Substitutions in a minibinder against a cytochrome c domain-containing protein

The target is a cytochrome c domain-containing protein from Streptomycetaceae.

Target sequence: MRLPAEAVDGTVLIEVVRLSGLPAGRDDPYPGTVAAHWAGSDAAAALSLMASLPGSEQHRCGFSPGWSVRAYDEHLGAALFEAAFCFTCHEVRMRGTAVPPALATQYFDPESTQAQNLLSLFRGAHA

Starting binder sequence: MSRYARRLERLARSLERFVRRSRRSGHPNAETMAAIAKHIARLSRKLMRKPKTTKAEREHAENVIRRIEALLAL

Co-folded model of the target and the binder:
Amino acid sequence: MRLPAEAVDGTVLIEVVRLSGLPAGRDDPYPGTVAAHWAGSDAAAALSLMASLPGSEQHRCGFSPGWSVRAYDEHLGAALFEAAFCFTCHEVRMRGTAVPPALATQYFDPESTQAQNLLSLFRGAHA
Amino acid sequence: MSRYARRLERLARSLERFVRRSRRSGHPNAETMAAIAKHIARLSRKLMRKPKTTKAEREHAENVIRRIEALLAL
């Protein structure tokens, strides 16, 4: 998948969130429980894995995300971006001031090794 | 208000100790934690100098504290 390059370069910490639903409003984060933090090289490895996801065709599906990542710079304030992953829909939706509209909704190949690895990484975060 | 500044100062010191240990052992996240500690210490000094803070500044400090505490619990 394509990531916003400047926000990726600024990321020092990722919060991994197991989602419980959809946001109440456009400015609200995806609701859920923080399952893990990935810092430094762990954050970089996770972003590299996400960037390596093979694309797939758009299709109709009720977006039902199970996991999100919130990326932060060293100020630990507002997230640089949030990416919510629906493995049922093989769809990812990104939000943040650094996220261009062209990158906001993307589709990935759920049968790829990269998608399977990413799902395993999410599931391992809350073991 | 000084409560947030003092708490951030204590957390920055805890991160600096973690950074020193991590550098000696070659831990791959040491420099990331050093960058975080630097910015937290700067935020603490900024809040210490201000007689009044906005709601947004307090919410920001609370969020930062929560994230550092979560990191240190690992």
């Amino acid at each position: 998948m394509r990531l916003p390059a400047e926000a990726v370069d600024g990321t020092v910490l990722i919060e991994v969130v197991r989602l419980s639903g959809l946001p109440a409003g456009r400015d609200d984060p995806y609701p859920g429980t923080v399952a893990a933090h990935w810092a430094g090289s762990d954050a970089a490895a996770a972003l590299s894995l996400m960037a390596s996801l093979p694309g797939s065709e758009q299709h109709r599906c009720g977006f039902s995300p199970g996991w999100s990542v919130r990326a932060y710079d060293e100020h630990l304030g507002a997230a640089l971006f949030e990416a919510a992953f629906c493995f049922t829909c093989h769809e990812v939706r990104m939000r943040g001031t650094a996220v261009p509209p062209a990158l906001a909704t993307q589709y990935f190949d759920p049968e790829s090794t990269q998608a399977q690895n990413l799902l395993s990484l999410f599931r391992g975060a809350h073991a | 208000m000084s409560r947030y500044a003092r708490r951030l100062e204590r957390l920055a010191r805890s991160l600096e100790r973690f950074v020193r240990r991590s550098r000696r052992s070659g831990h791959p996240n040491a420099e990331t934690m050093a960058a975080i500690a630097k910015h937290i210490a700067r935020l603490s000094r900024k809040l210490m100098r201000k007689p009044k803070t906005t709601k947004a500044e307090r919410e920001h400090a609370e969020n930062v504290i929560r994230r550092i505490e979560a990191l240190l619990a690992l």

All structures and binding effects here are computed rather than measured, and they may be mistaken.

In candidate 1, T32→Y + A70→L is predicted to render the binder far less sticky toward the target than the starting design. Binder T32, on helix 2, originally rests against target V12, while binder A70, on helix 3, grazes target H37. The candidate has no reliable bound arrangement, so its new contacts are unknown. Both side chains grow, which suggests crowding at one site or both. The starting design remains the current lead.

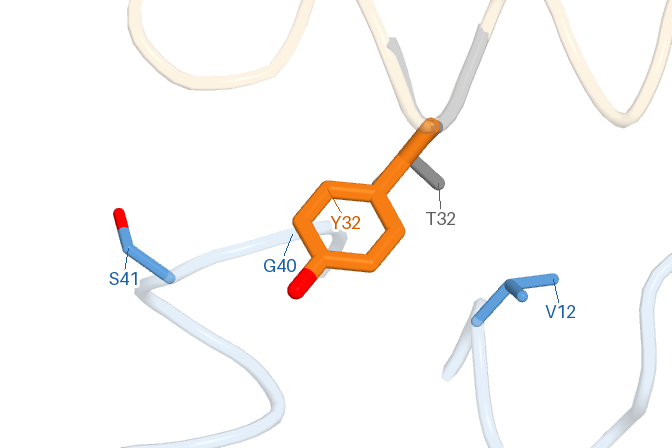
T32→Y beside target V12, G40 and S41, with the old side chain in gray, the new one in orange and target residues in blue. Throughout, dashed lines are the polar contacts of just the one model drawn; the text goes by what most predictions agree on, which may be fewer bonds.

Candidate 2 concerns N29→H + I68→V + L71→D + L74→I, and modelled binding worsens sharply. In the current lead, N29 on helix 2 lies against target A39 and hydrogen-bonds to the backbone of target S41. Binder L71, on helix 3, covers target L13 and H37, whereas binder I68 and L74 make only glancing contact. No dependable complex emerges. Putting a charged aspartate against a leucine is a plausible cost, as is disturbing the asparagine's hydrogen bond.

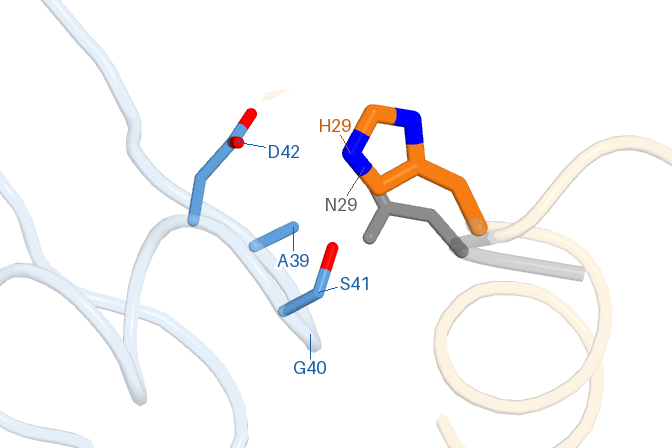
N29→H laid onto the earlier design's pose, near target A39, G40, S41 and D42.

For candidate 3, the predicted effect of T32→W + I36→R, judged against the current lead, is a reduction in binding. Binder T32 and I36 sit a turn apart on helix 2 and share target V12, with I36 also meeting target E74 and L76. Arginine could in principle pair with that glutamate, but the candidate's placement is too uncertain to tell. Two large side chains may simply fit poorly where compact ones were.

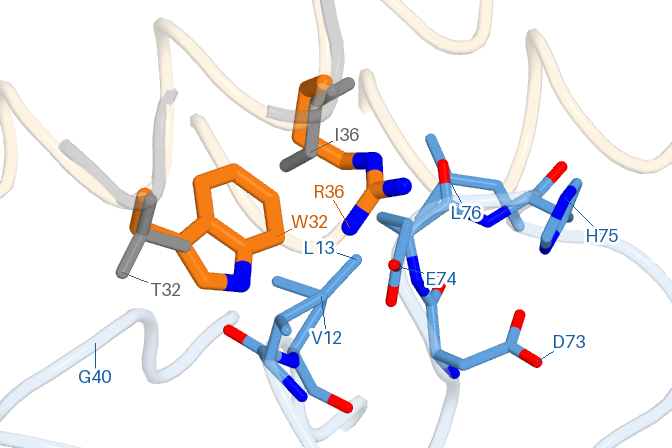
T32→W + I36→R laid onto the earlier design's pose, with target residues including V12, G40, E74 and L76.

In candidate 4, R42→E + R67→F + L71→R + L74→F is expected to leave the binder much less sticky. Binder R67, on helix 3, is well connected in the current lead. It forms a salt bridge with target E15, hydrogen-bonds to target Y72 and the backbone of L76 and G77, and lies along Y72 and L76. Phenylalanine cannot supply those polar bonds, and binder R71 would bring charge toward target L13. Either could explain the result, though no convincing complex is available to check. Binder R42 and L74 have little or no contact to lose.

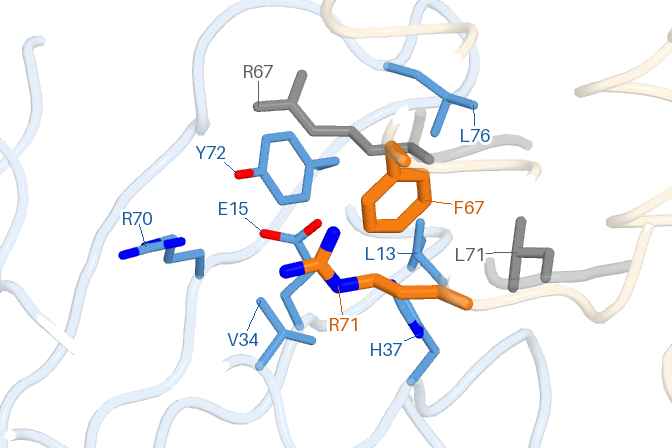
R67→F + L71→R laid onto the earlier design's pose, with target residues including L13, E15, H37 and Y72.

Candidate 5 tests A35→E + I36→Y, and computed binding worsens greatly. Binder A35 just brushes target E74, so a glutamate there could be repelled by the like charge. Tyrosine may also be too large for the space that binder I36 fills among target V12, E74 and L76. The candidate settles into no clear position, and the two possible costs cannot be separated.

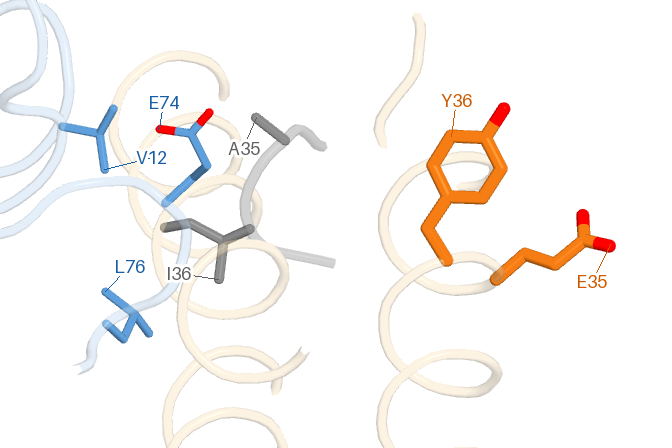
A35→E + I36→Y laid onto the earlier design's pose, beside target V12, E74 and L76.

For candidate 6, the predicted effect of T32→V + T53→I + E59→R + L71→I on binding is an improvement. Binder V32 keeps the contact with target V12 and adds target G40. Valine is about the size of threonine, with a methyl in place of the hydroxyl, which may suit this nonpolar spot. Binder I71 stays on target L13 but loses H37 in this model. Binder positions 53, in a loop, and 59, on helix 3, have no steady target contact before or after. No substitution is isolated, and all four carry forward into the new current lead.

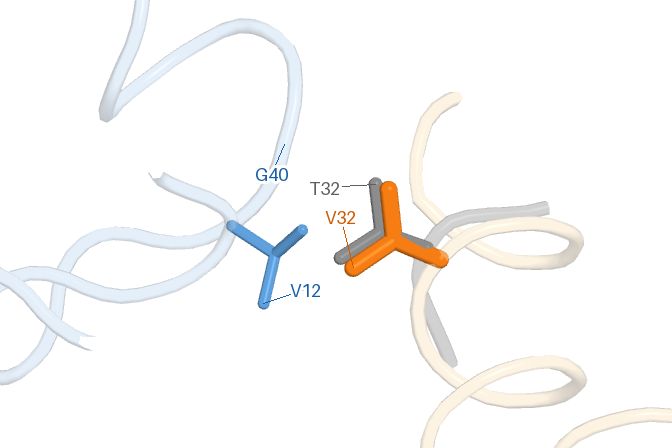
T32→V next to target V12 and G40.

In candidate 7, V32→F + R67→Q + I68→V + L74→F renders the modelled binder far less sticky than the current lead. A phenyl ring may overfill the place where binder V32 meets target V12 and G40, and glutamine cannot keep the salt bridge from binder R67 to target E15. Binder I68 and L74 only skim target L76 and H37, respectively. With no trustworthy placement for the candidate, the responsibility stays unassigned.

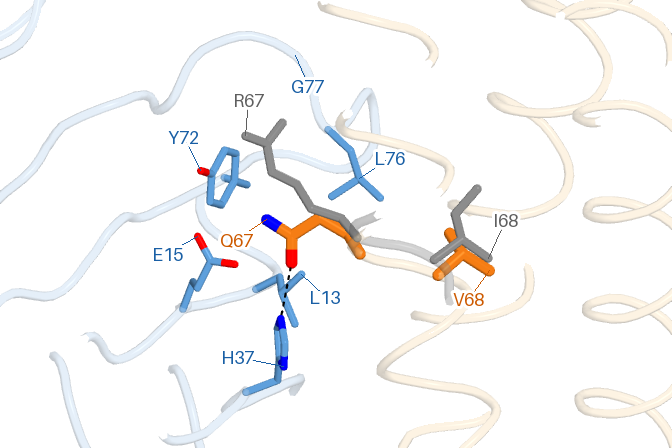
R67→Q + I68→V among target L13, E15, H37, Y72, L76 and G77.

Candidate 8 brings M33→T + H39→T + R67→F + A70→L, and predicted binding falls steeply. In the current lead, H39 on helix 2 sits against target E74 and H75 and hydrogen-bonds to the latter. Threonine is probably too short to do the same, while phenylalanine again removes the polar end of binder R67. Binder M33 and A70 lie at the fringe of the interface. These readings rest on the old contacts, since the new complex is poorly defined.

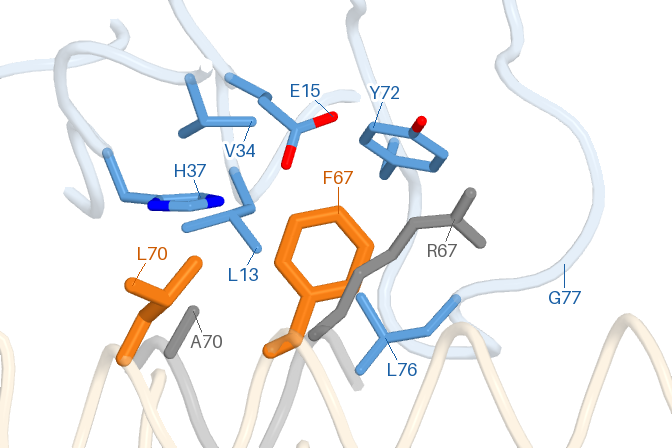
R67→F + A70→L with target residues including E15, H37, Y72 and L76.

For candidate 9, the computed effect of M33→F + V64→L + R67→K + I68→T on binding is a reduction. Binder K67 lies against target L13, Y72 and L76 but makes neither arginine's salt bridge nor its hydrogen bonds, so positive charge alone does not reproduce them. Binder F33 meets target A39 more fully than methionine does, binder L64 keeps valine's contact with target L76, and binder T68 still only grazes that leucine. The lost polar bonds may outweigh the added nonpolar contact.

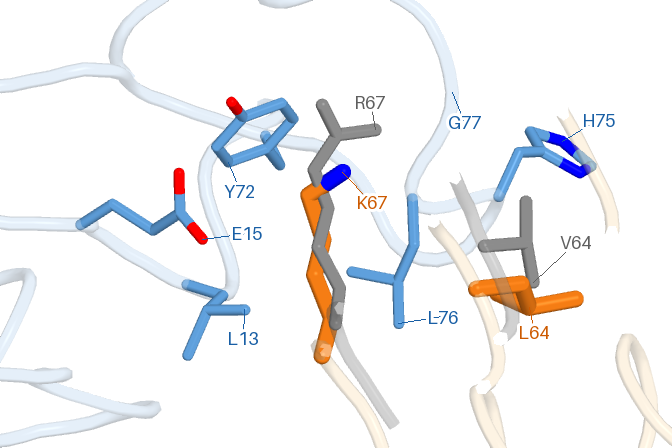
V64→L + R67→K near target L13, E15, Y72, H75, L76 and G77.

In candidate 10, R21→K + R67→Q is predicted to make the binder less sticky. Binder position 21, on helix 1, has no steady target contact with either side chain. Of arginine's contacts, binder Q67 retains only the packing against target Y72. Elsewhere, binder H60 gains a hydrogen bond to the backbone of target H75 and contact with target G77, and binder N63 bonds to the backbone of target L76. These gains apparently fall short of replacing the arginine network.

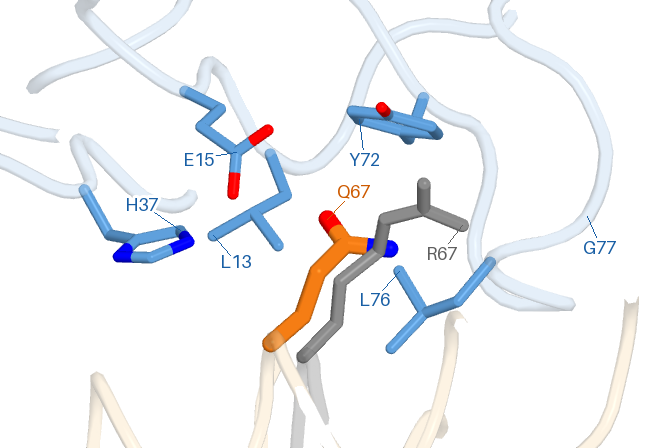
R67→Q with target L13, E15, H37, Y72, L76 and G77.

Candidate 11 concerns R67→Q + I68→L, and modelled binding improves. Binder Q67 again keeps only target Y72, but binder L68 now rests against target L76, which isoleucine hardly reaches. Binder H60 again engages target G77 and the H75 backbone, and binder R66 takes over the salt bridge to target E15. The contrast with candidate 10 suggests that leucine helps helix 3 settle in a way that compensates for losing R67, although the two candidates also differ at position 21. Both substitutions join the current lead.

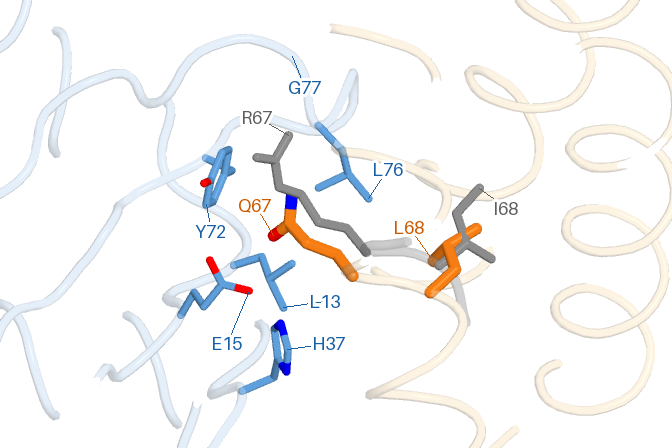
R67→Q + I68→L with target L13, E15, H37, Y72, L76 and G77.

For candidate 12, the expected effect of R66→K + L68→E, judged against the current lead, is a large reduction in binding. Binder R66 pairs with target E15 while sitting near the like charge of target R70. Lysine preserves the charge but changes the reach and bonding geometry. Glutamate at binder position 68 looks the harsher change, putting an acid where leucine meets target L76, but no credible complex is obtained to confirm this.

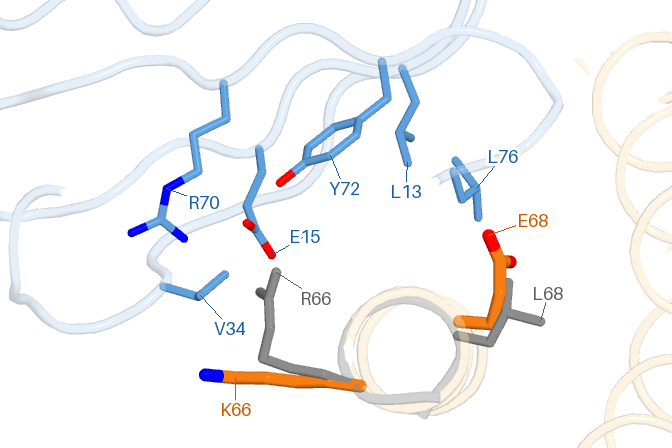
R66→K + L68→E laid onto the earlier design's pose, with target residues including E15, R70 and L76.

In candidate 13, N29→Y + H60→F is computed to leave the binder much less sticky. Both original residues bond to the target's backbone in the current lead, binder N29 at target A39 and S41, and binder H60 at target H75. Phenylalanine lacks histidine's ring nitrogens, and tyrosine carries its polar group much farther out than asparagine. Loss of these bonds is a reasonable inference, although the candidate's position on the target is unresolved.

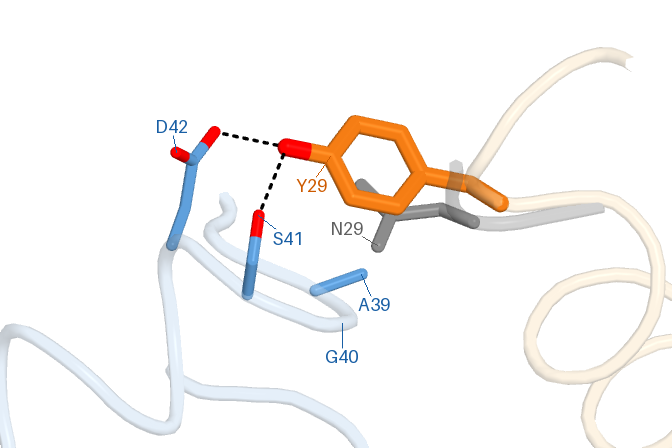
N29→Y beside target A39, G40, S41 and D42.

Candidate 14 tests Q67→R + I71→A, and predicted binding worsens sharply. The restored binder R67 regains hydrogen bonds to target Y72 and the backbone of L76 and G77, but no salt bridge to target E15. Binder H39 gains a hydrogen bond to target H75, while binder H60 loses its hold on target H75 and G77. Binder A71 touches target L13 alone, whereas I71 in the current lead also reaches target H37. The smaller side chain and the disengaged H60 may together cost more than the recovered bonds return.

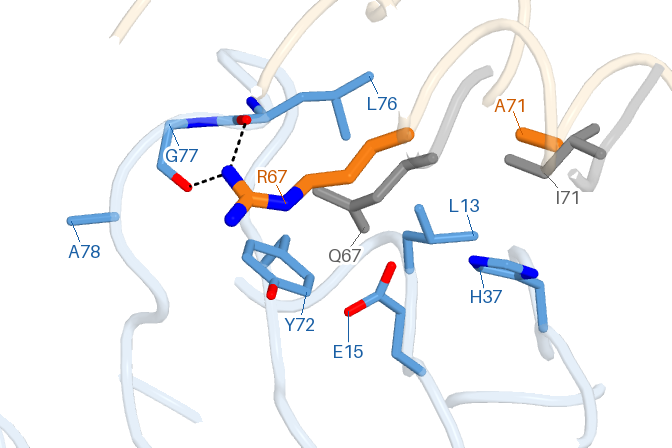
Q67→R + I71→A with target residues including L13, H37, Y72, L76 and G77.

For candidate 15, the modelled effect of A12→L + H27→D on binding is an improvement. Neither binder position 12, on helix 1, nor position 27, in a loop, contacts the target steadily before or after. At the interface, binder H39 gains a hydrogen bond to target H75, and binder L68 loses its packing against target L76. The contacts do not readily explain the gain, and an indirect effect through the binder's fold is only a possibility. Both substitutions are kept in the current lead.

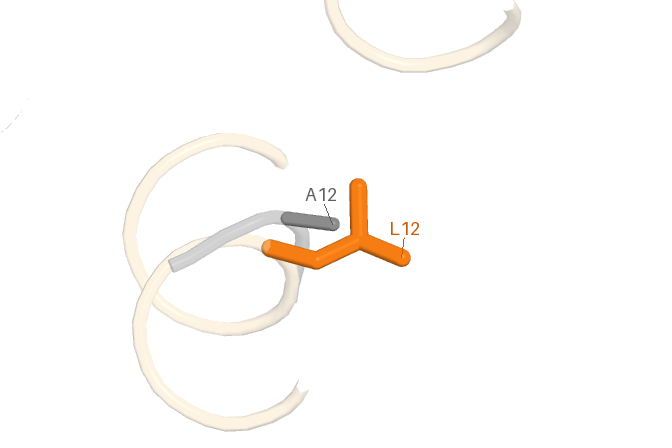
A12→L, with no target residue close enough to be drawn.

In candidate 16, I36→F + I71→F is expected to render the binder far less sticky. In the current lead, I36 lies against target E74 and L76, and I71 against target L13 and H37. Both positions stay hydrophobic, yet no well-defined complex results. This points to size or shape, with at least one of the sites probably unable to take a broad, rigid ring.

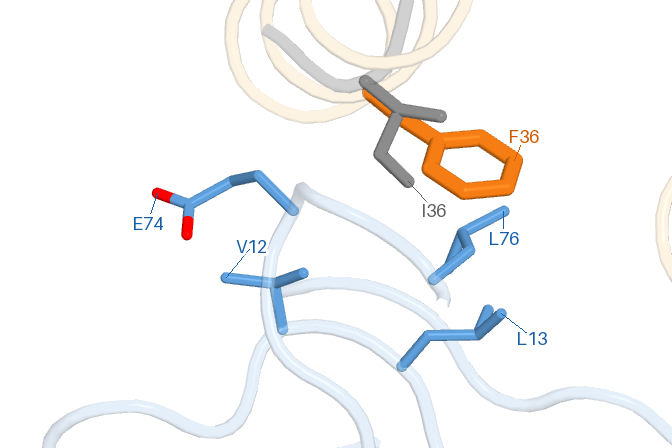
I36→F laid onto the earlier design's pose, near target V12, L13, E74 and L76.

Candidate 17 brings H60→L + A61→V + N63→H + I71→A, and computed binding drops greatly. Leucine cannot form the hydrogen bond from binder H60 to the backbone of target H75, and alanine offers less surface than binder I71 to target L13 and H37. Binder A61 has no steady target contact, and binder N63 only brushes target L76 and G77. Positions 60 and 71 are thus the likelier causes, though the new contacts cannot be read reliably.

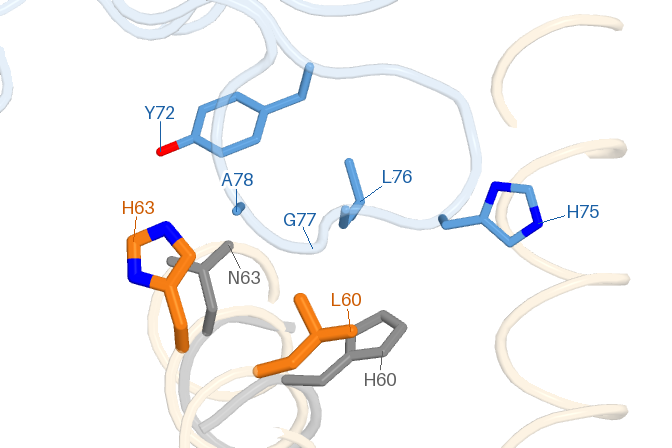
H60→L + N63→H laid onto the earlier design's pose, near target Y72, H75, L76, G77 and A78.

For candidate 18, the predicted effect of N29→H + I71→A on binding is a large reduction. In the current lead, N29 hydrogen-bonds to target D42 as well as to the backbone of target A39 and S41. A histidine ring may not match the geometry of that small amide, and alanine again shortens the side chain facing target L13 and H37. The candidate's placement is uncertain, and either change could be responsible.

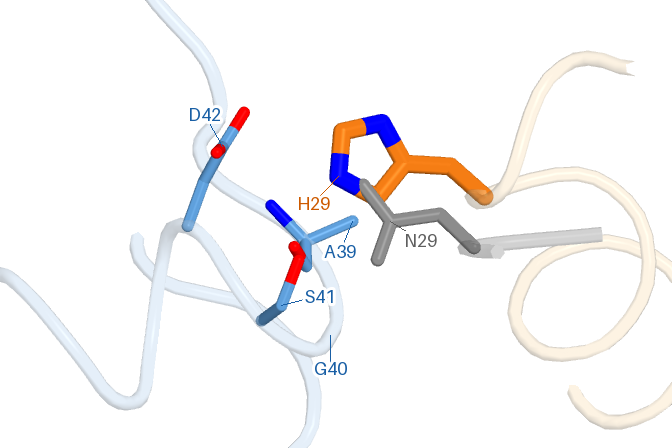
N29→H beside target A39, G40, S41 and D42.

The best design overall is candidate 15, which carries A12→L + H27→D + T32→V + T53→I + E59→R + R67→Q + I68→L + L71→I. It is predicted to bind far better than the starting design, and its interface is modelled with confidence.

Final binder sequence: MSRYARRLERLLRSLERFVRRSRRSGDPNAEVMAAIAKHIARLSRKLMRKPKITKAERRHAENVIRQLEAILAL

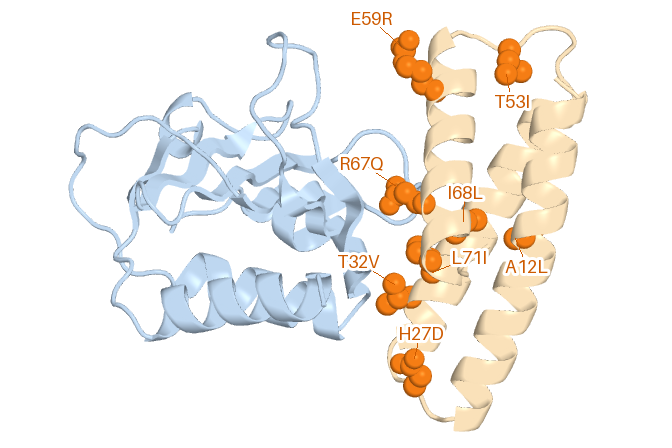
The whole final complex, with the target in pale blue, the binder in pale orange and the side chains that differ from the start as orange spheres.

Against this target, the predictions favor medium-sized aliphatic side chains on binder helices 2 and 3. Binder V32 meets target V12 and G40, I36 meets target E74 and L76, V64 meets target L76, and I71 meets target L13 and H37. Leucine is favored at binder position 68 alongside Q67, although its direct packing does not persist.

Around these, the predictions favor polar groups of a particular reach. Binder N29 bonds to target A39, S41 and D42, while binder H39 and H60 both bond to target H75. An arginine pairs with target E15 in every lead, first from binder position 67 and later from 66, with Q67 remaining against target Y72.

The predictions disfavor candidates with aromatic residues at binder positions 32 or 36, rings in place of N29, nonpolar replacements for H60, an acid at 68, or a charged, aromatic or very small residue at 71. Each of these is tested only alongside other substitutions, so they are patterns to heed rather than isolated effects. As R67→Q shows, the same substitution can accompany a predicted loss or gain, depending on what changes around it.